A nanobody against a methyltransferase-related protein from Desulfobulbales

The target is a methylated-DNA-protein-cysteine methyltransferase related protein, possibly one domain of it: MTSFTSQAITLIRAIPAGTVTTYGAISTAAGNHRGARQIARLLAGSSEALRLPWHRVVNKDGIIPPRLSMGHIEQRRLLTAEGVEVSADGRIDLSRFFWLPGDPSRPSAT

The starting binder is a nanobody (VHH) of 126 residues: EVQLVESGGGVVQPGGSLRLSCAASGFTISFYATYWYRQAAGIERELIASIPPNGGTGYVKSVKGRFTISRDNSENTMYLQMNSLRAEDTGLYYCAKLKPGSTIPSEGHILGLFYWGQGTLVTVSS

Computed backbone of the complex, before any changes:
Amino acid sequence: MTSFTSQAITLIRAIPAGTVTTYGAISTAAGNHRGARQIARLLAGSSEALRLPWHRVVNKDGIIPPRLSMGHIEQRRLLTAEGVEVSADGRIDLSRFFWLPGDPSRPSAT
Amino acid sequence: EVQLVESGGGVVQPGGSLRLSCAASGFTISFYATYWYRQAAGIERELIASIPPNGGTGYVKSVKGRFTISRDNSENTMYLQMNSLRAEDTGLYYCAKLKPGSTIPSEGHILGLFYWGQGTLVTVSS
């Protein structure tokens, strides 16, 4: 178990009900700004076993990504039950619902 | 025009309490997730608390159990009740709201994506 994966799991579990975050925001906060695909793989492979709130993670544009399992339908249902508004085309207004995971406000060049 | 105005900062002793306010204009505060951040000297701003439209509050570990975020929708104002204050809570406290139409990049250039208030200073000293 890597430090990145451990931190990502912690951050994903911290996402409040009624909010969403993005794969990239999680990966950046976990210490790898290029790790969005690793987050997607983690969620696809481990969410059931680890009981992660996978439904609260969307892509950078606020869109529920389609899945072979058709999990995007269940994701919409779960988010709607938490009060997150999801448009007919699967879009969520991030200005309304985005949760910024523990920002890595590290003292570094910006 | 979106504006956020923080108030309620001051000087308190360790163990003391303060209540911060964030008066919002130009948007309906209950429709949007809004946040408290703080910035200690020499450190970049850090998230401390969030309140989404459904009211399900979130906190970072260092303040959980001591700080309470809330809002009053009729006054369009967000609050941060800070109890059991410690010296390390000293800093400039900001409220924040994400700009409309933002795409959240995989790279962490986050500060330009938010509207910010001017900040209110909290000093915890003996």

The site spans helices and loops. The target's stretch from L94 to L100 offers aliphatic and aromatic side chains, including F97, F98 and W99, beside polar S95 and R96. Nearby lie P16 to T19, T22 to T28, H33, and charged K60 and D61. Numbering is sequential along each chain and follows no antibody scheme.

All structures and binding outcomes here are predictions, with no measurements behind them. Each variant is made from the running best and compared with it, and its substitutions are kept only if it ranks better.

The first variant changes the binder's Y to W at position 35 in CDR1 and P to G at position 105 in CDR3. The starting binder has no reliable placement on the target, so its contacts are unknown. Predicted binding is reduced. With a larger ring and a more flexible loop, the placement remains too uncertain to explain why.

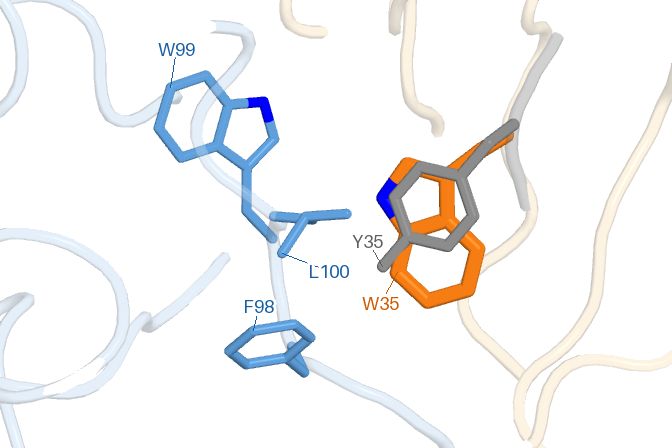
Y to W at position 35 is shown near target F98, W99 and L100, with the old side chain gray, the new one orange and target residues blue. The close-ups each come from a single predicted structure, whose polar contacts are dashed; the text counts only contacts that most of the models share.

The next variant pairs F to Y at position 31 in CDR1 with L to T at position 98 in CDR3, again with no known partners. It ranks worse than the start. Both substitutions add a hydroxyl, but no dependable complex shows what either does.

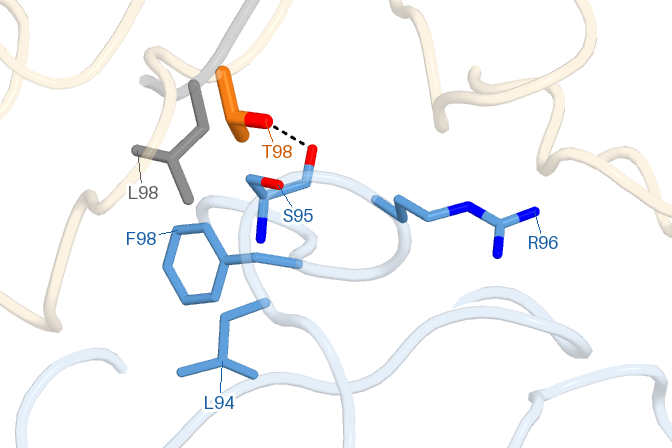
L to T at position 98 is shown with target L94, S95, R96 and F98.

Two CDR3 substitutions follow on the same unplaced binder, L to Q at position 98 and S to L at position 106. Predicted affinity is lower. One position gains polarity and the other loses it, with no trustworthy contacts to interpret.

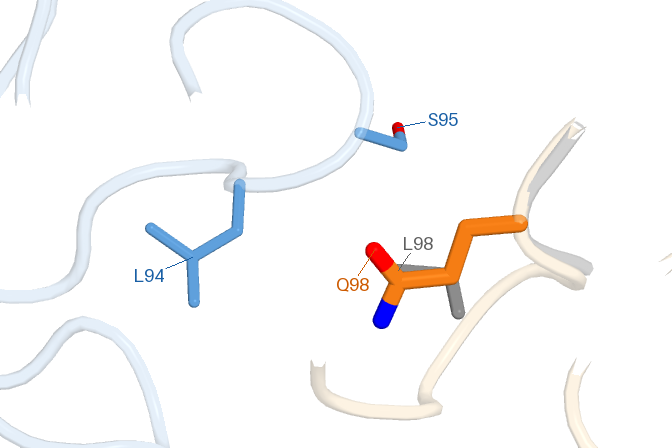
L to Q at position 98 is shown near target L94 and S95, with the old binder laid onto the new pose.

Also in CDR3, S to V at position 102 is combined with P to G at position 105, neither old residue having an assigned contact. Predicted binding is greatly improved, and this becomes the running best. The binder now has a defined pose. Its V102 grazes target K60, L94 and S95, and its G105 grazes target T22, G24, A25 and K60. Such light contacts suggest an effect on loop shape, perhaps letting the neighboring backbone form hydrogen bonds. Neither substitution can be credited alone, and the glycine was also part of the first variant.

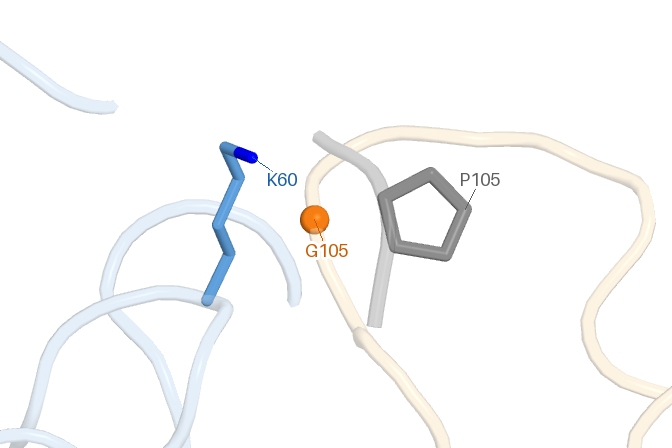
P to G at position 105 is shown beside target K60.

On this background come A to V at position 33 in CDR1 and F to G at position 114 in CDR3. Binder A33 forms a backbone-to-backbone hydrogen bond with target R96, while F114 has no lasting target contact. Predicted binding is much weaker, and the pose becomes uncertain. Valine may crowd the backbone pairing, or losing the ring may loosen CDR3.

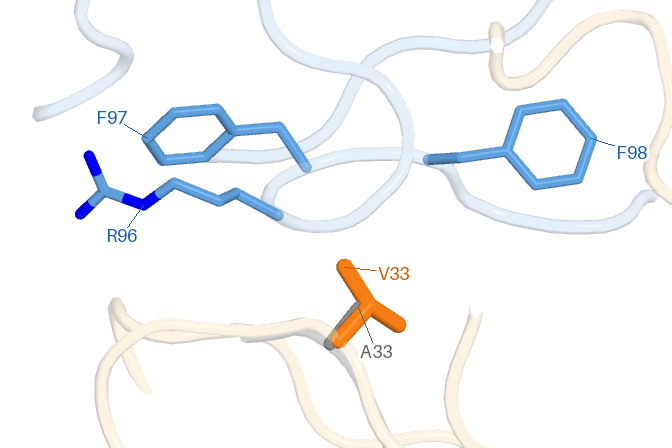
A to V at position 33 is shown near target R96, F97 and F98, with the variant laid onto the earlier design's pose.

Another variant takes A to G at position 33, the partner of target R96, and I to L at position 110, where the CDR3 isoleucine rests against target F98 and L100. It ranks far worse. G33 only skims target S95 and R96, L110 only skims target L100, and binder P53 loses its packing against target F97. Added backbone freedom and altered branching could each loosen the fit along this stretch.

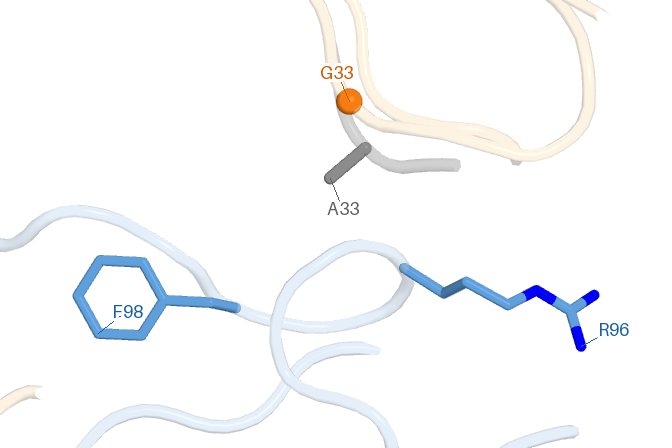
A to G at position 33 is shown with target R96 and F98.

Next are I to L at position 104 and S to H at position 106, both in CDR3. Binder I104 hydrogen-bonds through its backbone to target T22 and K60 and lies against L94 and F98. Binder S106 hydrogen-bonds to target T28 and the backbone of H33, and also leans on H33. Predicted affinity is far lower, with no reliable pose. The loop may need isoleucine's shape, serine's small hydroxyl side chain, or both.

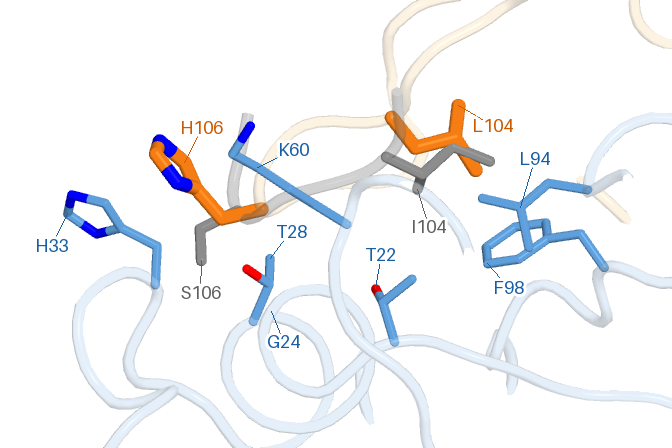
I to L at position 104 and S to H at position 106 are shown among target T22, T28, H33, K60, L94 and F98.

A single substitution, Y to A at position 32, removes a CDR1 ring that lies against target S95 and R96. The variant underperforms badly in silico and can no longer be placed with confidence. The loss belongs to this position, where the broad ring probably supports the neighboring backbone bonds to target R96.

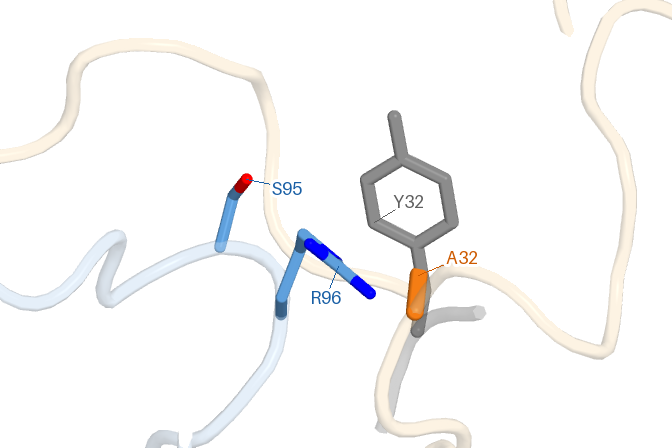
Y to A at position 32 is shown beside target S95 and R96.

Y to I at position 35 is then paired with L to Y at position 98. Binder Y35 hydrogen-bonds to the backbone of target F98, and binder L98 sits against target S95 and F98. Predicted binding is sharply reduced, and the pose is unresolved. Isoleucine cannot supply that hydrogen bond, and tyrosine may be too large for the leucine's space, but their shares are unknown.

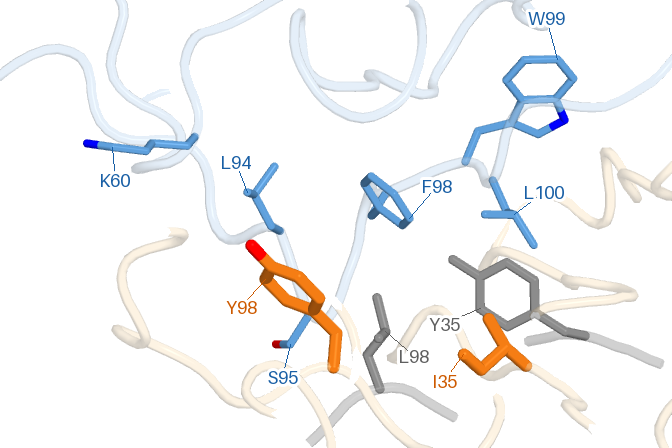
L to Y at position 98 and Y to I at position 35 are shown with target K60, L94, S95, F98, W99 and L100.

The following variant combines L to T at position 98, against target S95 and F98, with G to W at position 105, which brushes target T22, G24, A25 and K60. It ranks far worse and has no dependable placement. Threonine offers less nonpolar surface, and an indole may not fit where the loop runs so near the target.

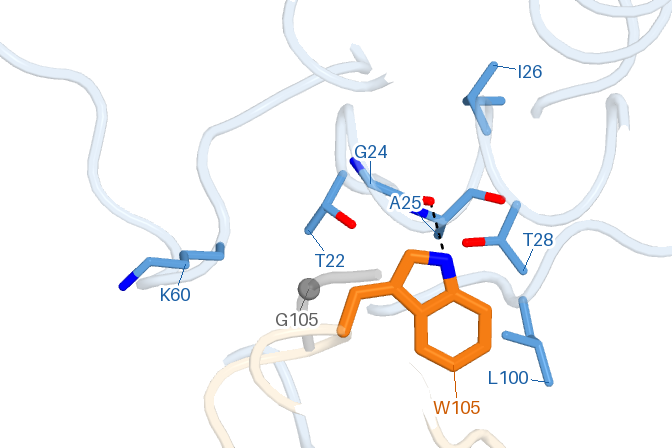
G to W at position 105 is shown among target T22, G24, A25, T28 and K60.

In CDR2, G to N at position 58 adds a side chain where there is no persistent target contact. Predicted binding is much stronger, making this the running best. N58 settles against target P16, which plausibly extends the interface. Replacing glycine may also steady the backbone.

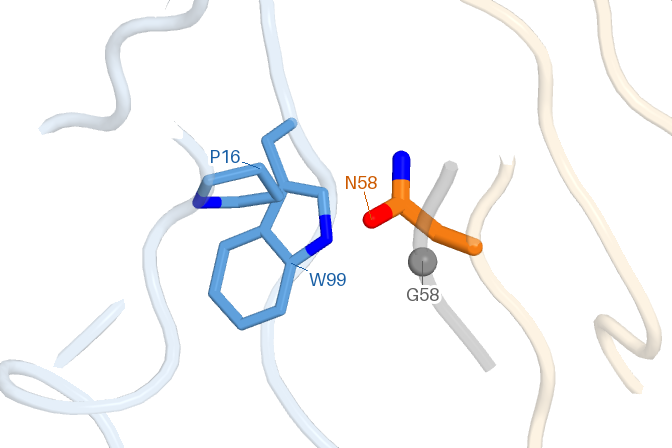
G to N at position 58 is shown with target P16 and W99.

L to F at position 98 comes next, with G to N at position 112 in CDR3. The leucine meets target S95 and F98, whereas the glycine has no regular partner. Predicted affinity is lower. The phenylalanine keeps the same partners, N112 stays out of steady contact, and binder V102 gains packing against target L94 and S95. These contacts do not explain the decline.

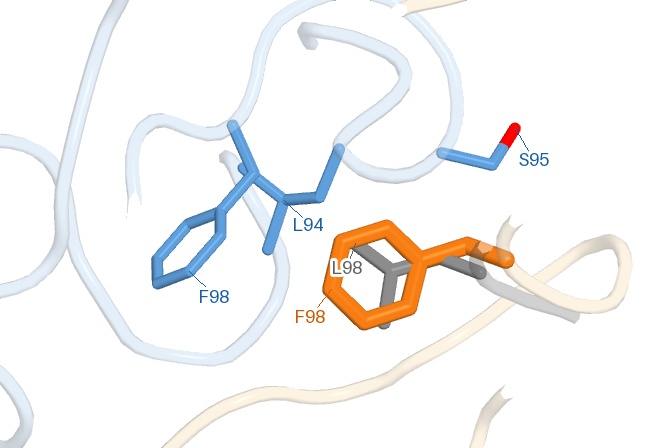
L to F at position 98 is shown beside target L94, S95 and F98.

Two charges enter with N to D at position 54 in CDR2 and S to R at position 106. Binder N54 hydrogen-bonds to the backbone of target A17, while S106 bonds to target T28 and H33 and lies against G24 and H33. Predicted binding is greatly reduced. D54 only brushes target A17, G18 and E82. Binder R106 keeps the T28 bond and H33 packing but loses the other contacts. Aspartate lacks asparagine's hydrogen-bond donor and may be repelled by target E82, while arginine is probably too long to replace serine.

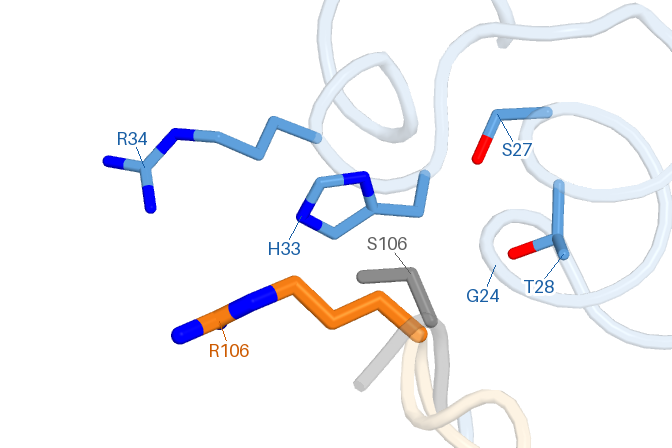
S to R at position 106 is shown with target G24, S27, T28, H33 and R34.

A to V at position 33, opposite target R96, returns alongside S to D at position 106, beside target G24, T28 and H33. This variant underperforms in silico. V33 keeps the backbone bond and reaches target F97, but binder P53 loses its packing against R96. D106 retains serine's contacts except the bond to the target's H33 backbone. A missing hydroxyl donor or a small shift around the valine could be responsible.

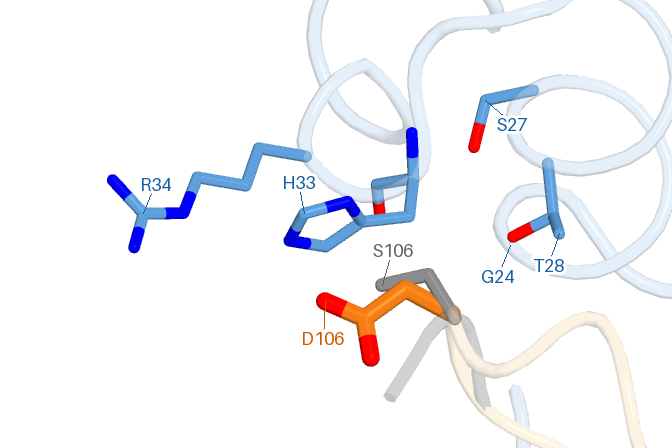
S to D at position 106 is shown with target G24, S27, T28, H33 and R34.

F to E at position 31 and A to L at position 33 alter two CDR1 residues whose backbones bond to target R96. Predicted binding is far weaker. Both bonds survive, and L33 reaches target T19, F98 and W99. Binder N54, G105 and F114 gain contacts with target E82, A25 and L100, respectively, while binder L47, P53 and S106 lose packing against target L100, R96 and G24. The interface seems to shift, so added contacts need not mean a better fit.

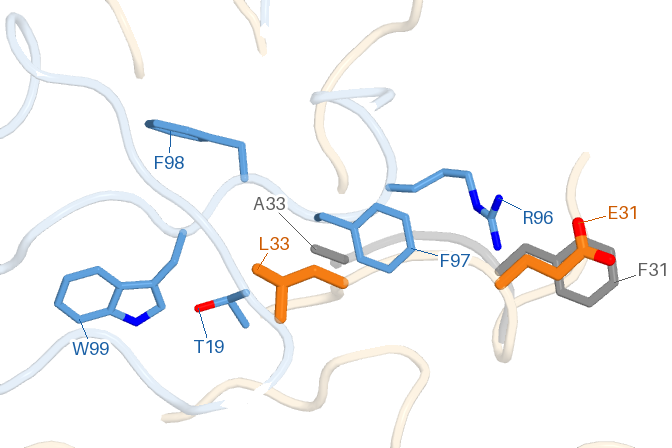
A to L at position 33 and F to E at position 31 are shown with target T19 and R96 to W99.

Two tyrosines are introduced by F to Y at position 31 and I to Y at position 104. Binder F31 bonds to target R96, and I104 bonds to target T22 and K60 while resting on L94 and F98. The variant ranks far worse. Y31 adds a hydrogen bond and packing with R96, while Y104 keeps its backbone bonds but trades target L94 for A25. Binder T103 gives up packing on target K60 and its bond to D61, now merely resting against D61. Binder L47 leaves target L100, although V102 gains target L94 and S95. The larger ring at 104 may be distorting CDR3, but it is not tested alone.

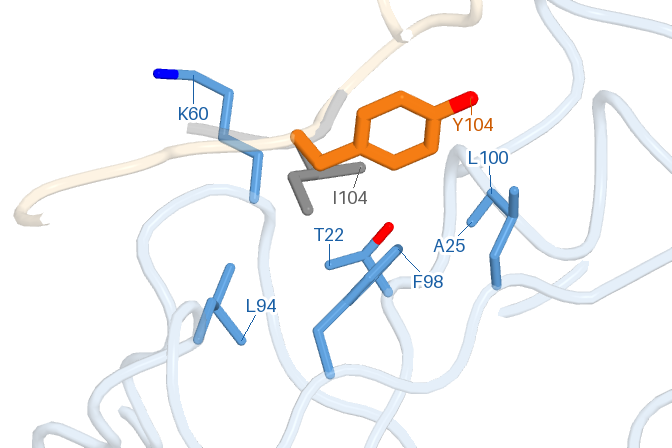
I to Y at position 104 is shown among target T22, A25, K60, L94, F98 and L100.

L to T at position 98 is now made by itself, at the contact with target S95 and F98. Predicted affinity is much lower, and no reliable pose remains. This substitution is therefore damaging on its own, probably because a short, polar side chain cannot cover the target's aromatic ring as leucine does.

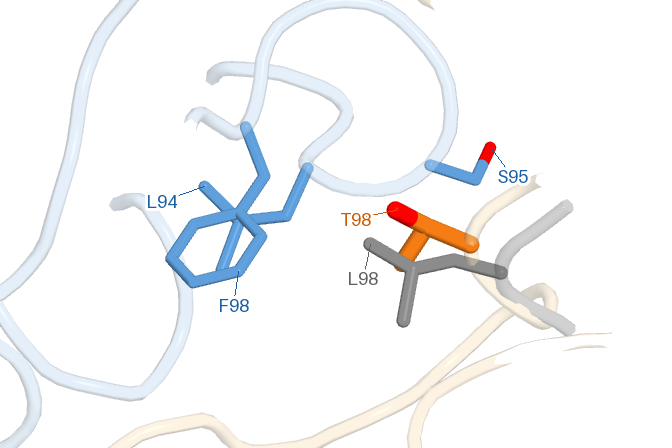
L to T at position 98 is shown beside target L94, S95 and F98.

Y to W at position 35 is combined with N to T at position 58. The tyrosine bonds to the backbone of target F98, and the asparagine touches target P16. Predicted binding is improved, and both substitutions join the running best. W35 exchanges the hydrogen bond for packing across target F98, W99 and L100, while T58 meets target P16 and W99. Together they appear to cover this nonpolar patch more fully. The same tryptophan was in the first variant, which ranked worse, so any benefit may depend on an established pose.

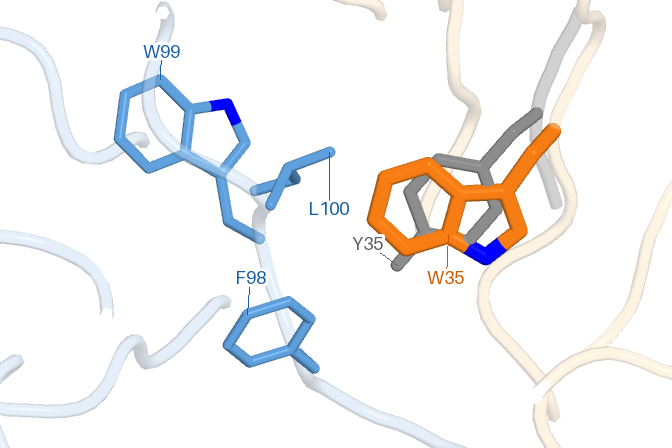
Y to W at position 35 is shown with target F98, W99 and L100.

A further variant takes A to Q at position 33 and V to H at position 102. Binder A33 pairs with the backbone of target R96, and V102 lightly touches target K60, L94 and S95. Predicted binding is much weaker, and the placement becomes uncertain. Either larger, more polar side chain could disturb the close approach of its loop.

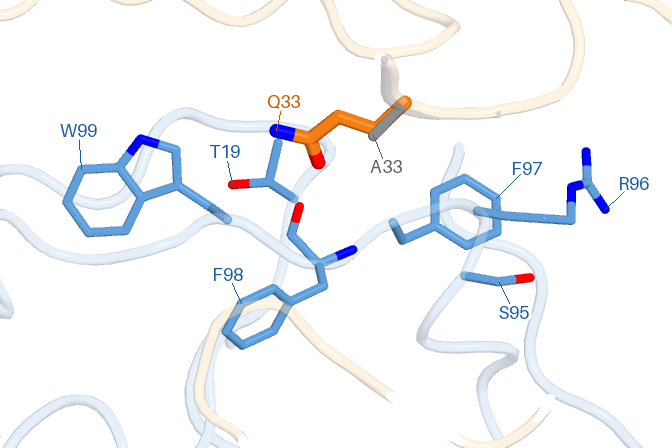
A to Q at position 33 is shown near target T19 and S95 to W99, with the variant laid onto the earlier design's pose.

The overall best carries Y to W at position 35, G to T at position 58, S to V at position 102 and P to G at position 105. It ranks far better than the start and has a confidently modelled interface.

Its sequence is: EVQLVESGGGVVQPGGSLRLSCAASGFTISFYATWWYRQAAGIERELIASIPPNGGTTYVKSVKGRFTISRDNSENTMYLQMNSLRAEDTGLYYCAKLKPGVTIGSEGHILGLFYWGQGTLVTVSS

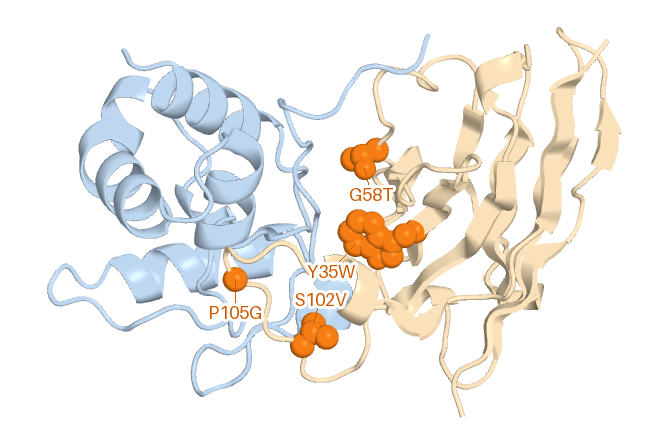
The whole final complex is shown with the target pale blue, the binder pale orange and the side chains that differ from the start as orange spheres.

Against this target, the predictions favor well-fitted nonpolar packing around backbone hydrogen bonds. Binder W35, L98, I104, I110 and framework L47 cover the patch around target F98 and L100. Aromatic Y32 lies along target S95 and R96, while the backbones of binder F31 and A33 bond to R96. In CDR2, P52 and P53 meet target T19, R96 and F97, and a modest side chain at 58 reaches target P16. Neutral polar residues suit the edges, with binder N54, T103 and S106 bonding to target A17, D61 and H33, respectively. Valine at 102 and glycine at 105 are favored as a pair.

The predictions argue most directly against trimming binder Y32 to alanine, putting threonine at 98 or leaving glycine at 58. On the less certain evidence of paired substitutions, they also favor keeping alanine at 33 and isoleucine at 104 and 110, and avoiding rings at 98, 102 and 105 and charges at 54 and 106.